Q: Here are the two chains we'll discuss.
Target, low molecular weight phosphotyrosine protein phosphatase from Acanthaster planci (possibly one domain of it): MAESTSMSRKSVLFVCLGNTCRSPLAENMLCHMLEEKGVLADWKVDSAAISDYMVGCEVNPSSNHQLEKNGIKRSQHRAKQITLEDYENFHYIFGFDEYILEHLMKWKPASSTSLIRLLGDLDPESDRIIADPYYIGDDAAFEKVFAQCKRCLEVFVEEVLGKCKT
Starting binder, a 67-residue minibinder: MTEEFILRGYKVIVKPEPYNEKLVIIQITVTDLKTGREKEFLIPELKDDINAREFVEKALDRVEENQ
Where do they meet?

A: On the target, the site combines helix residues Arg22, Tyr99, Ile100, His103, Lys106 and Trp107 with loop residues Leu17, Ile50, Ser51, Asp52, Tyr53, Asp97, Asp132, Tyr135 and Ile136. It therefore offers aromatic and greasy surface beside both acidic and basic groups. The binder presents strands 2, 3 and 4, a loop, and one helix. Every structure here is modelled, and every effect on binding is a computed interface score, not a laboratory measurement.

Q: Take the first mutant: Lys22Tyr in the loop, Glu45Gln on strand 4 and Arg62Lys on the helix. Is it a stronger binder than the starting design, or a weaker one?

A: A stronger one, by prediction, so it becomes the reference. Lys22 lies against the target's Tyr135; Tyr22 covers both Tyr135 and Ile136, perhaps because an aromatic ring suits that surface better than a charged chain. Lys62 keeps Arg62's salt bridge with the target's Asp52, and position 45 has no steady contact before or after. The three substitutions come together, so none earns sole credit.

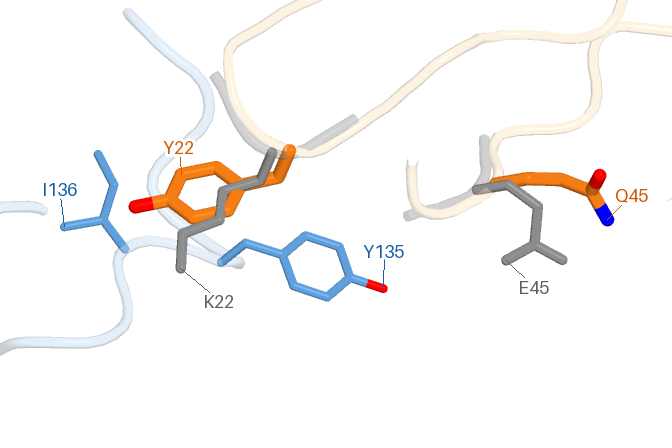
Lys22Tyr and Glu45Gln, with the old side chains in gray, the new ones in orange and the target's Tyr135 and Ile136 in blue. In every panel, a dashed line is a polar contact in that particular model; the text follows the consensus of the predictions, so the two can differ.

Q: Next, Leu23His on strand 3, Glu40Leu and Leu42Ile on strand 4, and Lys62Gln on the helix. Does this mutant damage the interface?

A: Yes, binding likely suffers badly, and the reference stays. Glu40 has a salt bridge with the target's Lys106 and a hydrogen bond to Trp107; Leu40 keeps only the packing on Trp107, as an uncharged chain must give up the salt bridge. Ile42 retains its backbone hydrogen bond to Ser51 but loses Ile50 and His103. Gln62 all but loses Asp52, while His23 still touches Tyr135. A new hydrogen bond from the binder's Gln27 to Tyr99 evidently doesn't compensate.

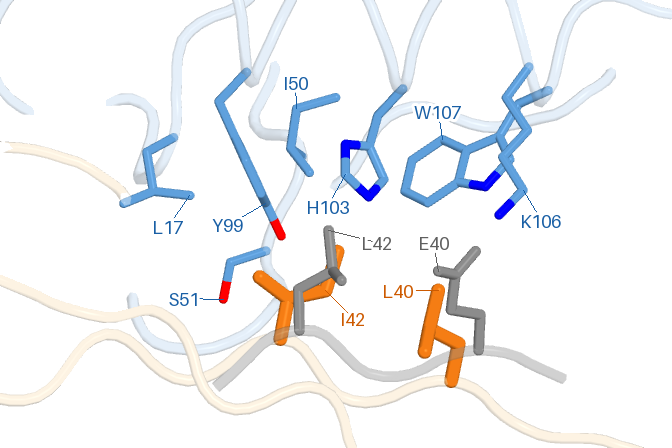
Leu42Ile and Glu40Leu near the target's Ile50, Ser51, His103, Lys106 and Trp107.

Q: What do Leu23Phe, Lys39Glu, Glu40Asp and Leu46Tyr, all on strands 3 and 4, do to the affinity?

A: They lower it, by prediction, so the reference is unchanged. The contacts don't clearly say why. Asp40 keeps the acid's links to Lys106 and Trp107, and Tyr46 still packs against Tyr135. Position 39 touches nothing steadily in either form. Phe23 does shift from the target's Tyr135 to Tyr134, and Gln27 gains a hydrogen bond to His103.

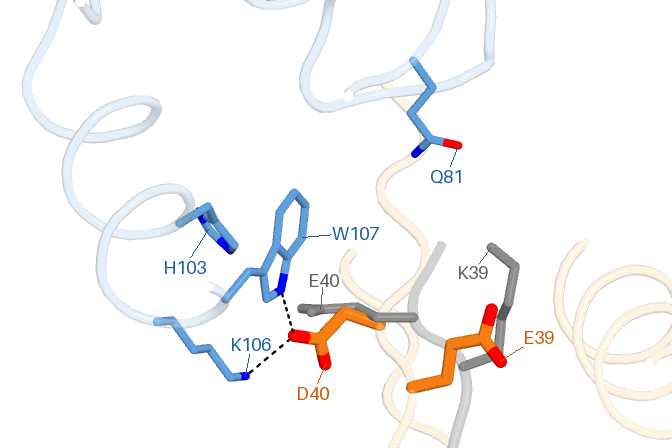
Glu40Asp and Lys39Glu beside the target's His103, Lys106 and Trp107.

Q: After Tyr19Phe on strand 2, Gln27Asn on strand 3 and Lys62Leu on the helix, how well does the binder bind?

A: Probably less well than the reference, which is kept. Tyr19 packs on the target's Leu17, Asp97 and Tyr99 and hydrogen-bonds to Arg22 and Asp97. Phe19 still covers Leu17 and Tyr99, but without a hydroxyl it has neither hydrogen bond. Leu62 also gives up the salt bridge with Asp52, so the loss can't be pinned on one position. Residue 27 makes only slight contact either way.

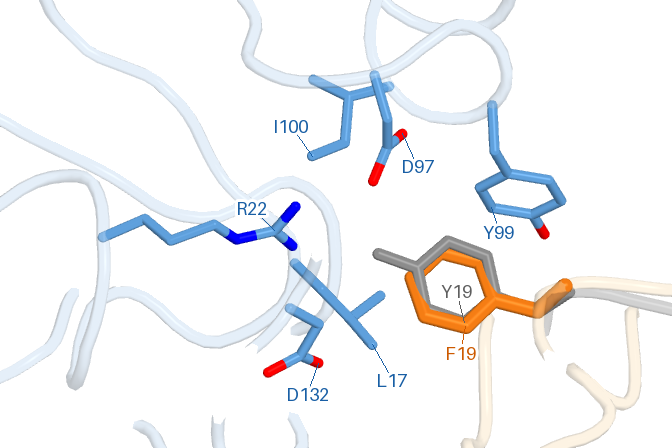
Tyr19Phe among the target's Leu17, Arg22, Asp97, Tyr99 and Asp132.

Q: Now Gln27Asp and Thr31Ile on strand 3, with Phe55Ala and Lys58Tyr on the helix. Stronger than the reference, or weaker?

A: Stronger, by prediction, and this mutant becomes the new reference. Lys58 has no steady target contact, whereas Tyr58 packs on Asp52 and hydrogen-bonds to it. Lys62 loses its salt bridge with that same Asp52, so one contact seems to replace another. Asp27 lightly touches Tyr99, His103 and Lys106; its negative charge may suit the basic Lys106. Positions 31 and 55 touch nothing steadily, and the gain can't be divided among the four.

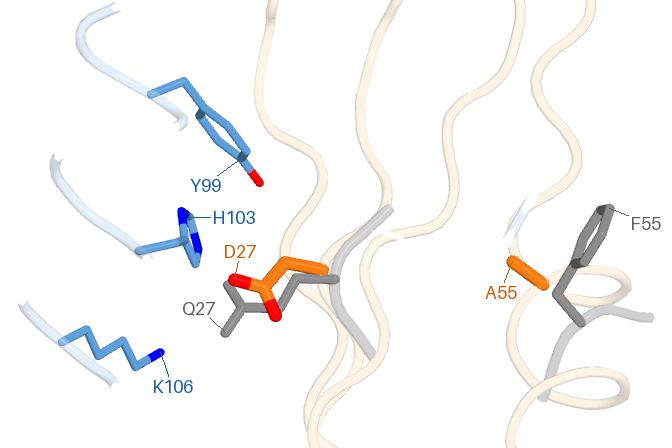
Gln27Asp and Phe55Ala, drawn with the target's Tyr99, His103 and Lys106.

Q: Do Tyr19Phe, Leu23Tyr, Glu40Val and Tyr58Phe harm this new interface?

A: Yes, a large loss is predicted, and the reference stands. The model finds no reliable placement for this mutant, so its new contacts can't be read. What is at stake is clearer: Phe19 and Phe58 lack the hydroxyls of the tyrosines they replace, and Val40 can't form Glu40's salt bridge with Lys106. Leu23, which packs on Tyr135, changes too, so the blame is shared.

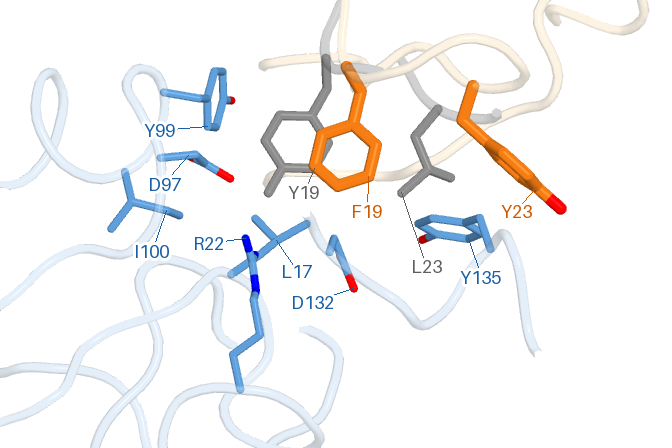
Tyr19Phe and Leu23Tyr near the target's Arg22, Asp97, Tyr99 and Tyr135.

Q: What does combining Glu17Leu on strand 2, Tyr22Asn in the loop and Ile25Tyr on strand 3 do to affinity?

A: It is expected to lower it greatly, so the reference holds. Again the binder's placement is uncertain. In the reference, Glu17 packs on and hydrogen-bonds to Tyr99, Tyr22 covers Tyr135 and Ile136, and Ile25 packs on Leu17 and Tyr99. Leu17 on the binder can't offer a side-chain hydrogen bond, and Asn22 is small and polar where an aromatic ring sat. Which change matters most is unknown.

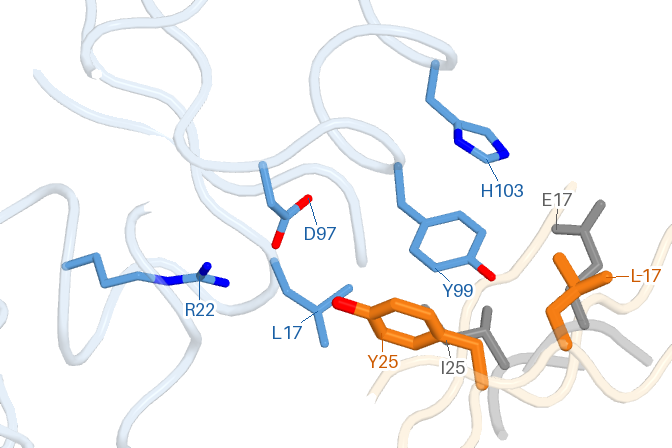
Glu17Leu and Ile25Tyr around the target's Leu17 and Tyr99.

Q: After Leu42Arg and Leu46Phe on strand 4 and Lys62Glu on the helix, how well does it bind?

A: Probably far less well, and the reference remains. Leu42 packs on the target's Ile50, His103 and Trp107, while its backbone hydrogen-bonds to Ser51. Arginine would bring a long, charged chain into that largely greasy contact, a plausible cause of trouble. Glu62 also puts a negative charge near Asp52, and Leu46's contact with Tyr135 is altered. No dependable pose emerges to separate these effects.

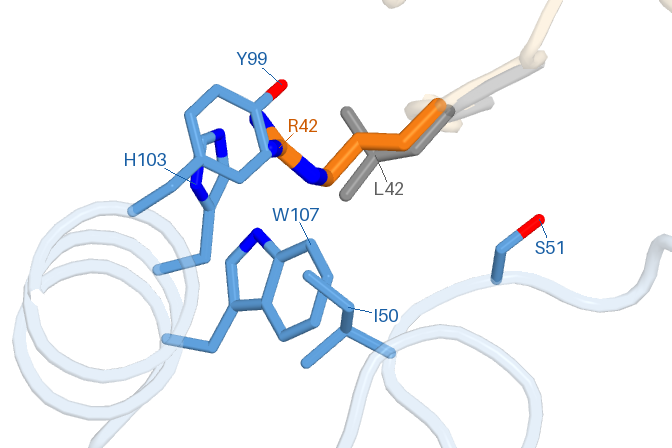
Leu42Arg, laid onto the earlier design's pose, with the target's Ile50, Ser51, His103 and Trp107.

Q: And Glu17Pro, Leu23Tyr and Leu42Ala: a stronger binder than the reference, or a weaker one?

A: A much weaker one, by prediction; the reference is retained. Ala42 is too small to fill leucine's space against Ile50, His103 and Trp107. Pro17 can't supply Glu17's side-chain hydrogen bond to Tyr99, and proline often disrupts strands. Tyr23 replaces a leucine that packs on Tyr135. With the pose unresolved, these remain candidate reasons.

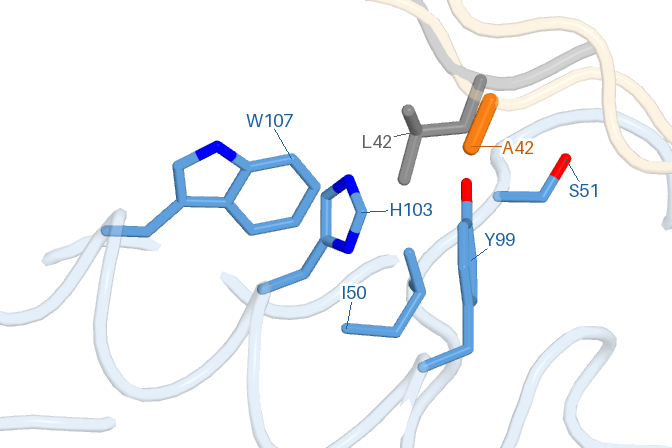
Leu42Ala facing the target's Ile50, Ser51, His103 and Trp107.

Q: Would Tyr19Arg, Leu42Phe and Lys62Arg damage the interface?

A: Yes, binding likely suffers severely, so nothing carries forward. Arg19 places positive charge where Tyr19 sits beside the target's Arg22, which may repel it, although Asp97 is also near. Phe42 is greasy but bulkier than leucine, and may not fit. Lys62 barely reaches Asp52 in the reference, so Arg62 looks a less likely culprit. The binder's position isn't settled here either.

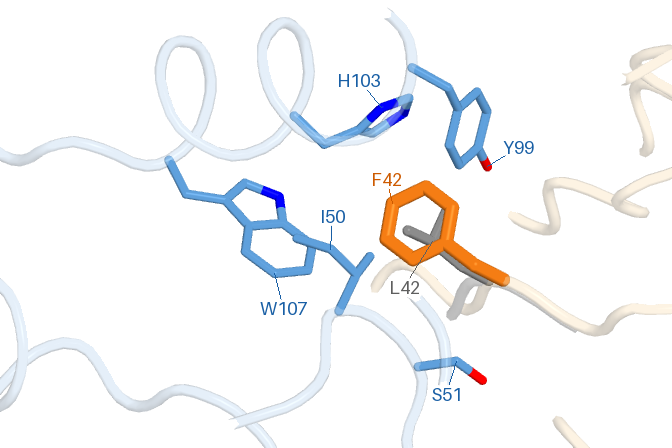
Leu42Phe beside the target's Ile50, Ser51, His103 and Trp107.

Q: What do the greasy swaps Ile25Leu and Asp27Val on strand 3, plus Leu46Met on strand 4, do to affinity?

A: They lower it, by prediction, and the reference stays put. Leu25 still packs on Leu17 and Tyr99, and Met46 still packs on Tyr135. The visible difference is at 27, where Val27 keeps a light touch on Tyr99 but loses those on His103 and Lys106. Losing the acid near Lys106 may contribute, though the contact was slight to begin with.

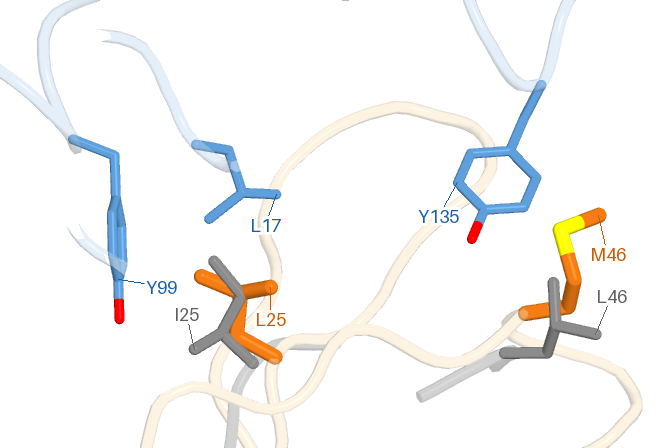
Ile25Leu and Leu46Met with the target's Leu17, Tyr99 and Tyr135.

Q: After Tyr19Val, Asp27Leu and Glu40Asp, how well does the binder bind?

A: Probably far less well than the reference, which survives. Val19 keeps Tyr99 but loses Leu17, Asp97 and both hydrogen bonds, as expected of a small, nonpolar side chain. Asp40 has no steady contact here, although the same residue kept its links to Lys106 and Trp107 in an earlier mutant. Leu27 touches nothing steadily. Extra packing by Leu42 on Ser51 and Pro44 on Tyr135 doesn't rescue it.

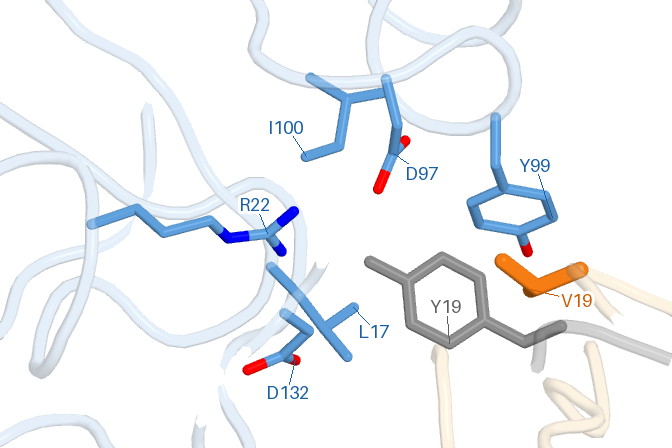
Tyr19Val near the target's Leu17, Arg22, Asp97 and Tyr99.

Q: Ile25Val, Asp27Asn and, on strand 4, Arg37Lys: stronger or weaker than the reference?

A: Neither; it is predicted to bind about equally well, and the reference is kept. Val25 still packs on Tyr99 but no longer on Leu17, in keeping with its smaller size. Asn27 retains light contact with His103 and Lys106, and position 37 has no steady contact either way. Together, these changes appear tolerated.

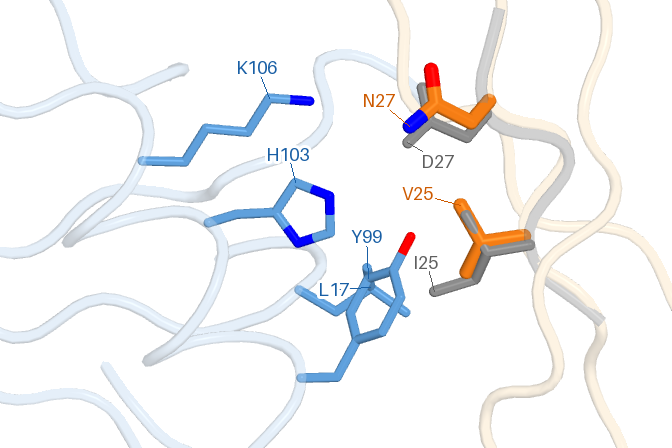
Ile25Val and Asp27Asn with the target's Leu17, Tyr99, His103 and Lys106.

Q: Do Glu17Gln, Tyr22Val, Leu23Glu and Asp27Gln harm the interface?

A: Yes, binding likely weakens, and the reference is unchanged. Gln17 keeps both the packing and the hydrogen bond to Tyr99. Val22, without an aromatic ring, makes only faint contact with Tyr135 and loses Ile136. Glu23 still packs on Tyr135 but brings its negative charge close to the target's Asp132, probably unfavorably. Gln27 touches only Lys106, lightly, and Glu40 loses its packing on Trp107.

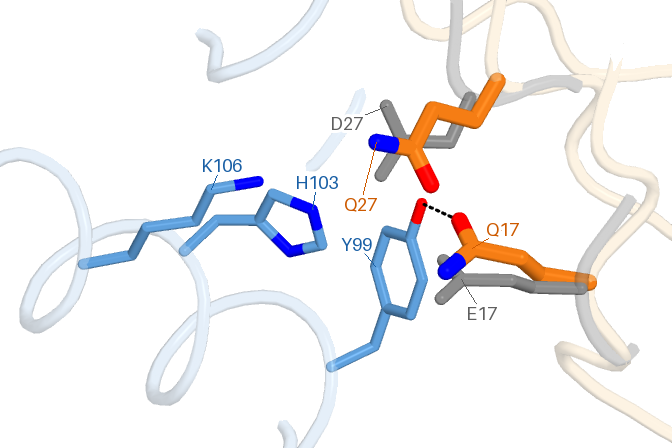
Glu17Gln and Asp27Gln near the target's Tyr99, His103 and Lys106.

Q: What do Ile6Glu on strand 1, Glu21Pro in the loop, Leu23Ala and Leu46Ala do to affinity?

A: They lower it, by prediction, so the reference persists. Ala23 and Ala46 both still touch Tyr135, but they are smaller and probably cover it less fully. Positions 6 and 21 have no steady target contact. Tyr19 gains packing on Asp132 and Pro44 on Tyr135, while Glu40 loses its packing on Trp107.

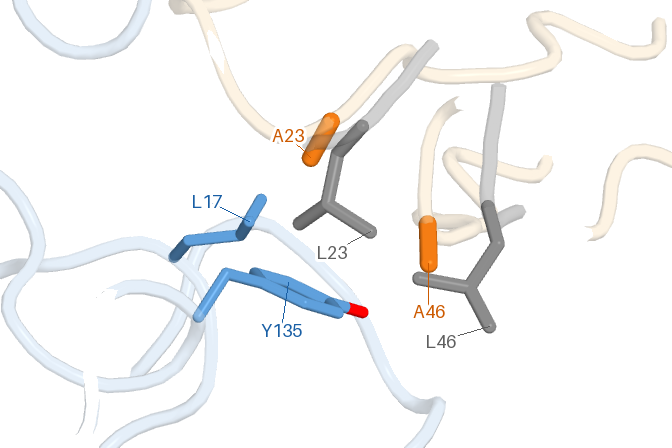
Leu23Ala and Leu46Ala with the target's Leu17 and Tyr135.

Q: Suppose Ile25Val and Asp27Asn return, now with Lys11Arg and Asn20Thr on strand 2. How well does this mutant bind?

A: Probably less well than the reference, which is kept. Val25 again loses Leu17, and Asn27 only brushes His103. Since that pair was tolerated alongside Arg37Lys, the new strand 2 substitutions may be involved. Yet position 11 has no steady contact, Thr20 touches Asp132 as faintly as Asn20 did, and Tyr19 even gains packing there. The contacts leave the drop unexplained.

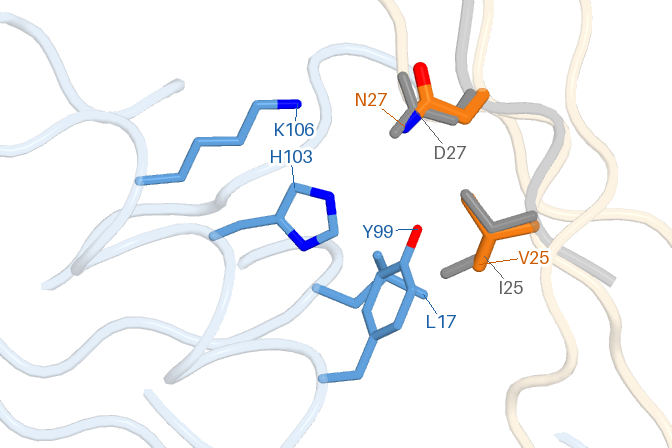
Ile25Val and Asp27Asn with the target's Leu17, Tyr99, His103 and Lys106.

Q: Tyr19Phe, Leu23Lys, Pro44Asp and Lys62Trp: a stronger binder or a weaker one?

A: A far weaker one, by prediction, leaving the reference in place. Phe19 again lacks the hydroxyl, Lys23 is charged where leucine packs on Tyr135, and Asp44 is charged where proline packs on Leu17 and Tyr53. Any of these could hurt. The mutant's own placement is too uncertain to say which does.

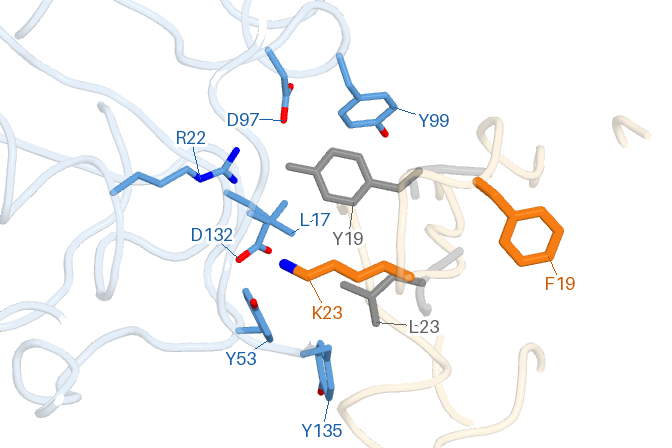
Tyr19Phe and Leu23Lys, laid onto the earlier design's pose, near the target's Arg22, Asp97, Tyr99 and Tyr135.

Q: Finally, would Glu17Ser, Ile25Asp, Glu40Ala and Leu46Val damage the interface?

A: Yes, a severe loss is likely, and the reference stays. Ala40 has no charge to pair with Lys106, and Asp25 puts a charge where isoleucine packs on Leu17 and Tyr99. Ser17 and Val46 are also shorter than the residues they replace. No trustworthy pose shows how the damage is shared.

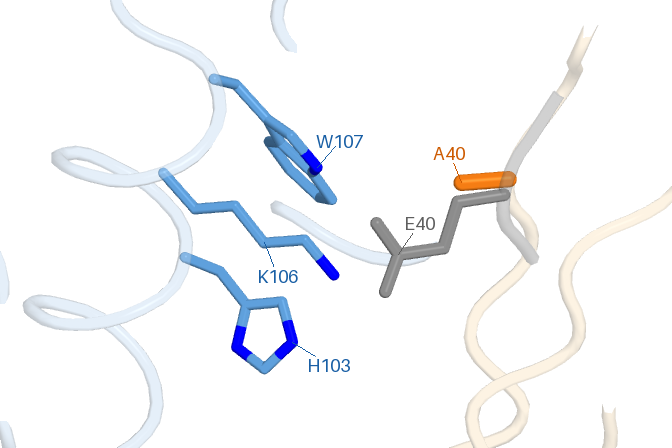
Glu40Ala, laid onto the earlier design's pose, beside the target's His103, Lys106 and Trp107.

Q: Which design ends up best?

A: The mutant that introduced Tyr58, built on the one that introduced Tyr22.
Final binder: MTEEFILRGYKVIVKPEPYNEYLVIIDITVIDLKTGREKEFLIPQLKDDINAREAVEYALDKVEENQ
It is predicted to bind far better than the starting design, with a confidently modelled interface. It differs by Lys22Tyr, Gln27Asp, Thr31Ile, Glu45Gln, Phe55Ala, Lys58Tyr and Arg62Lys.

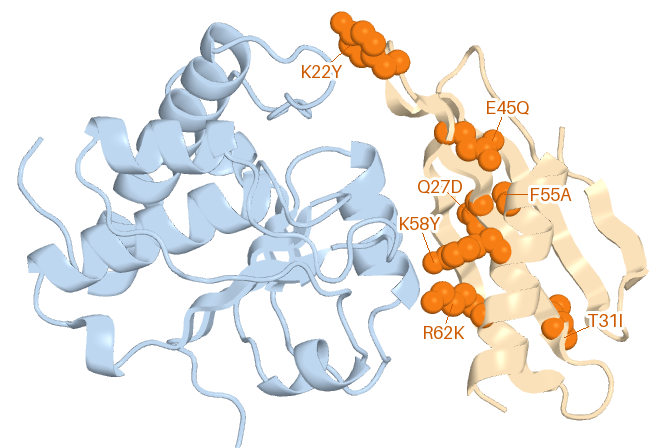
The whole final complex, with the target in pale blue, the binder in pale orange and the side chains that differ from the start as orange spheres.

Q: So what does this target want from a binder?

A: The predictions favor a greasy strand surface edged with well-placed polar groups. Leucine at 42 suits Ile50, His103 and Trp107; isoleucine, alanine, phenylalanine and arginine all appear in much weaker mutants, though never alone. Tyrosine at 19 offers both ring and hydroxyl, and every mutant replacing it scores worse. An acid at 40 suits Lys106 and Trp107, with glutamate the safer choice, since aspartate's contacts vary.

Around Tyr135, the predictions favor an aromatic residue at 22 and leucines at 23 and 46. At 25, a greasy side chain fits, and valine can be tolerated. Glutamate at 17 serves Tyr99; glutamine keeps that contact, but in a weaker mutant. Proline at 44 packs on Leu17 and Tyr53. On the helix, tyrosine at 58 reaches Asp52, apparently making the salt bridge from 62 dispensable.

What to avoid is charge within the greasy contacts, acid near Asp132, and the loss of polar groups that meet Arg22, Asp97 or Lys106. Because substitutions arrived in groups, these are well-supported suspicions about single positions, not proofs, and whether any of these designs really binds remains unknown.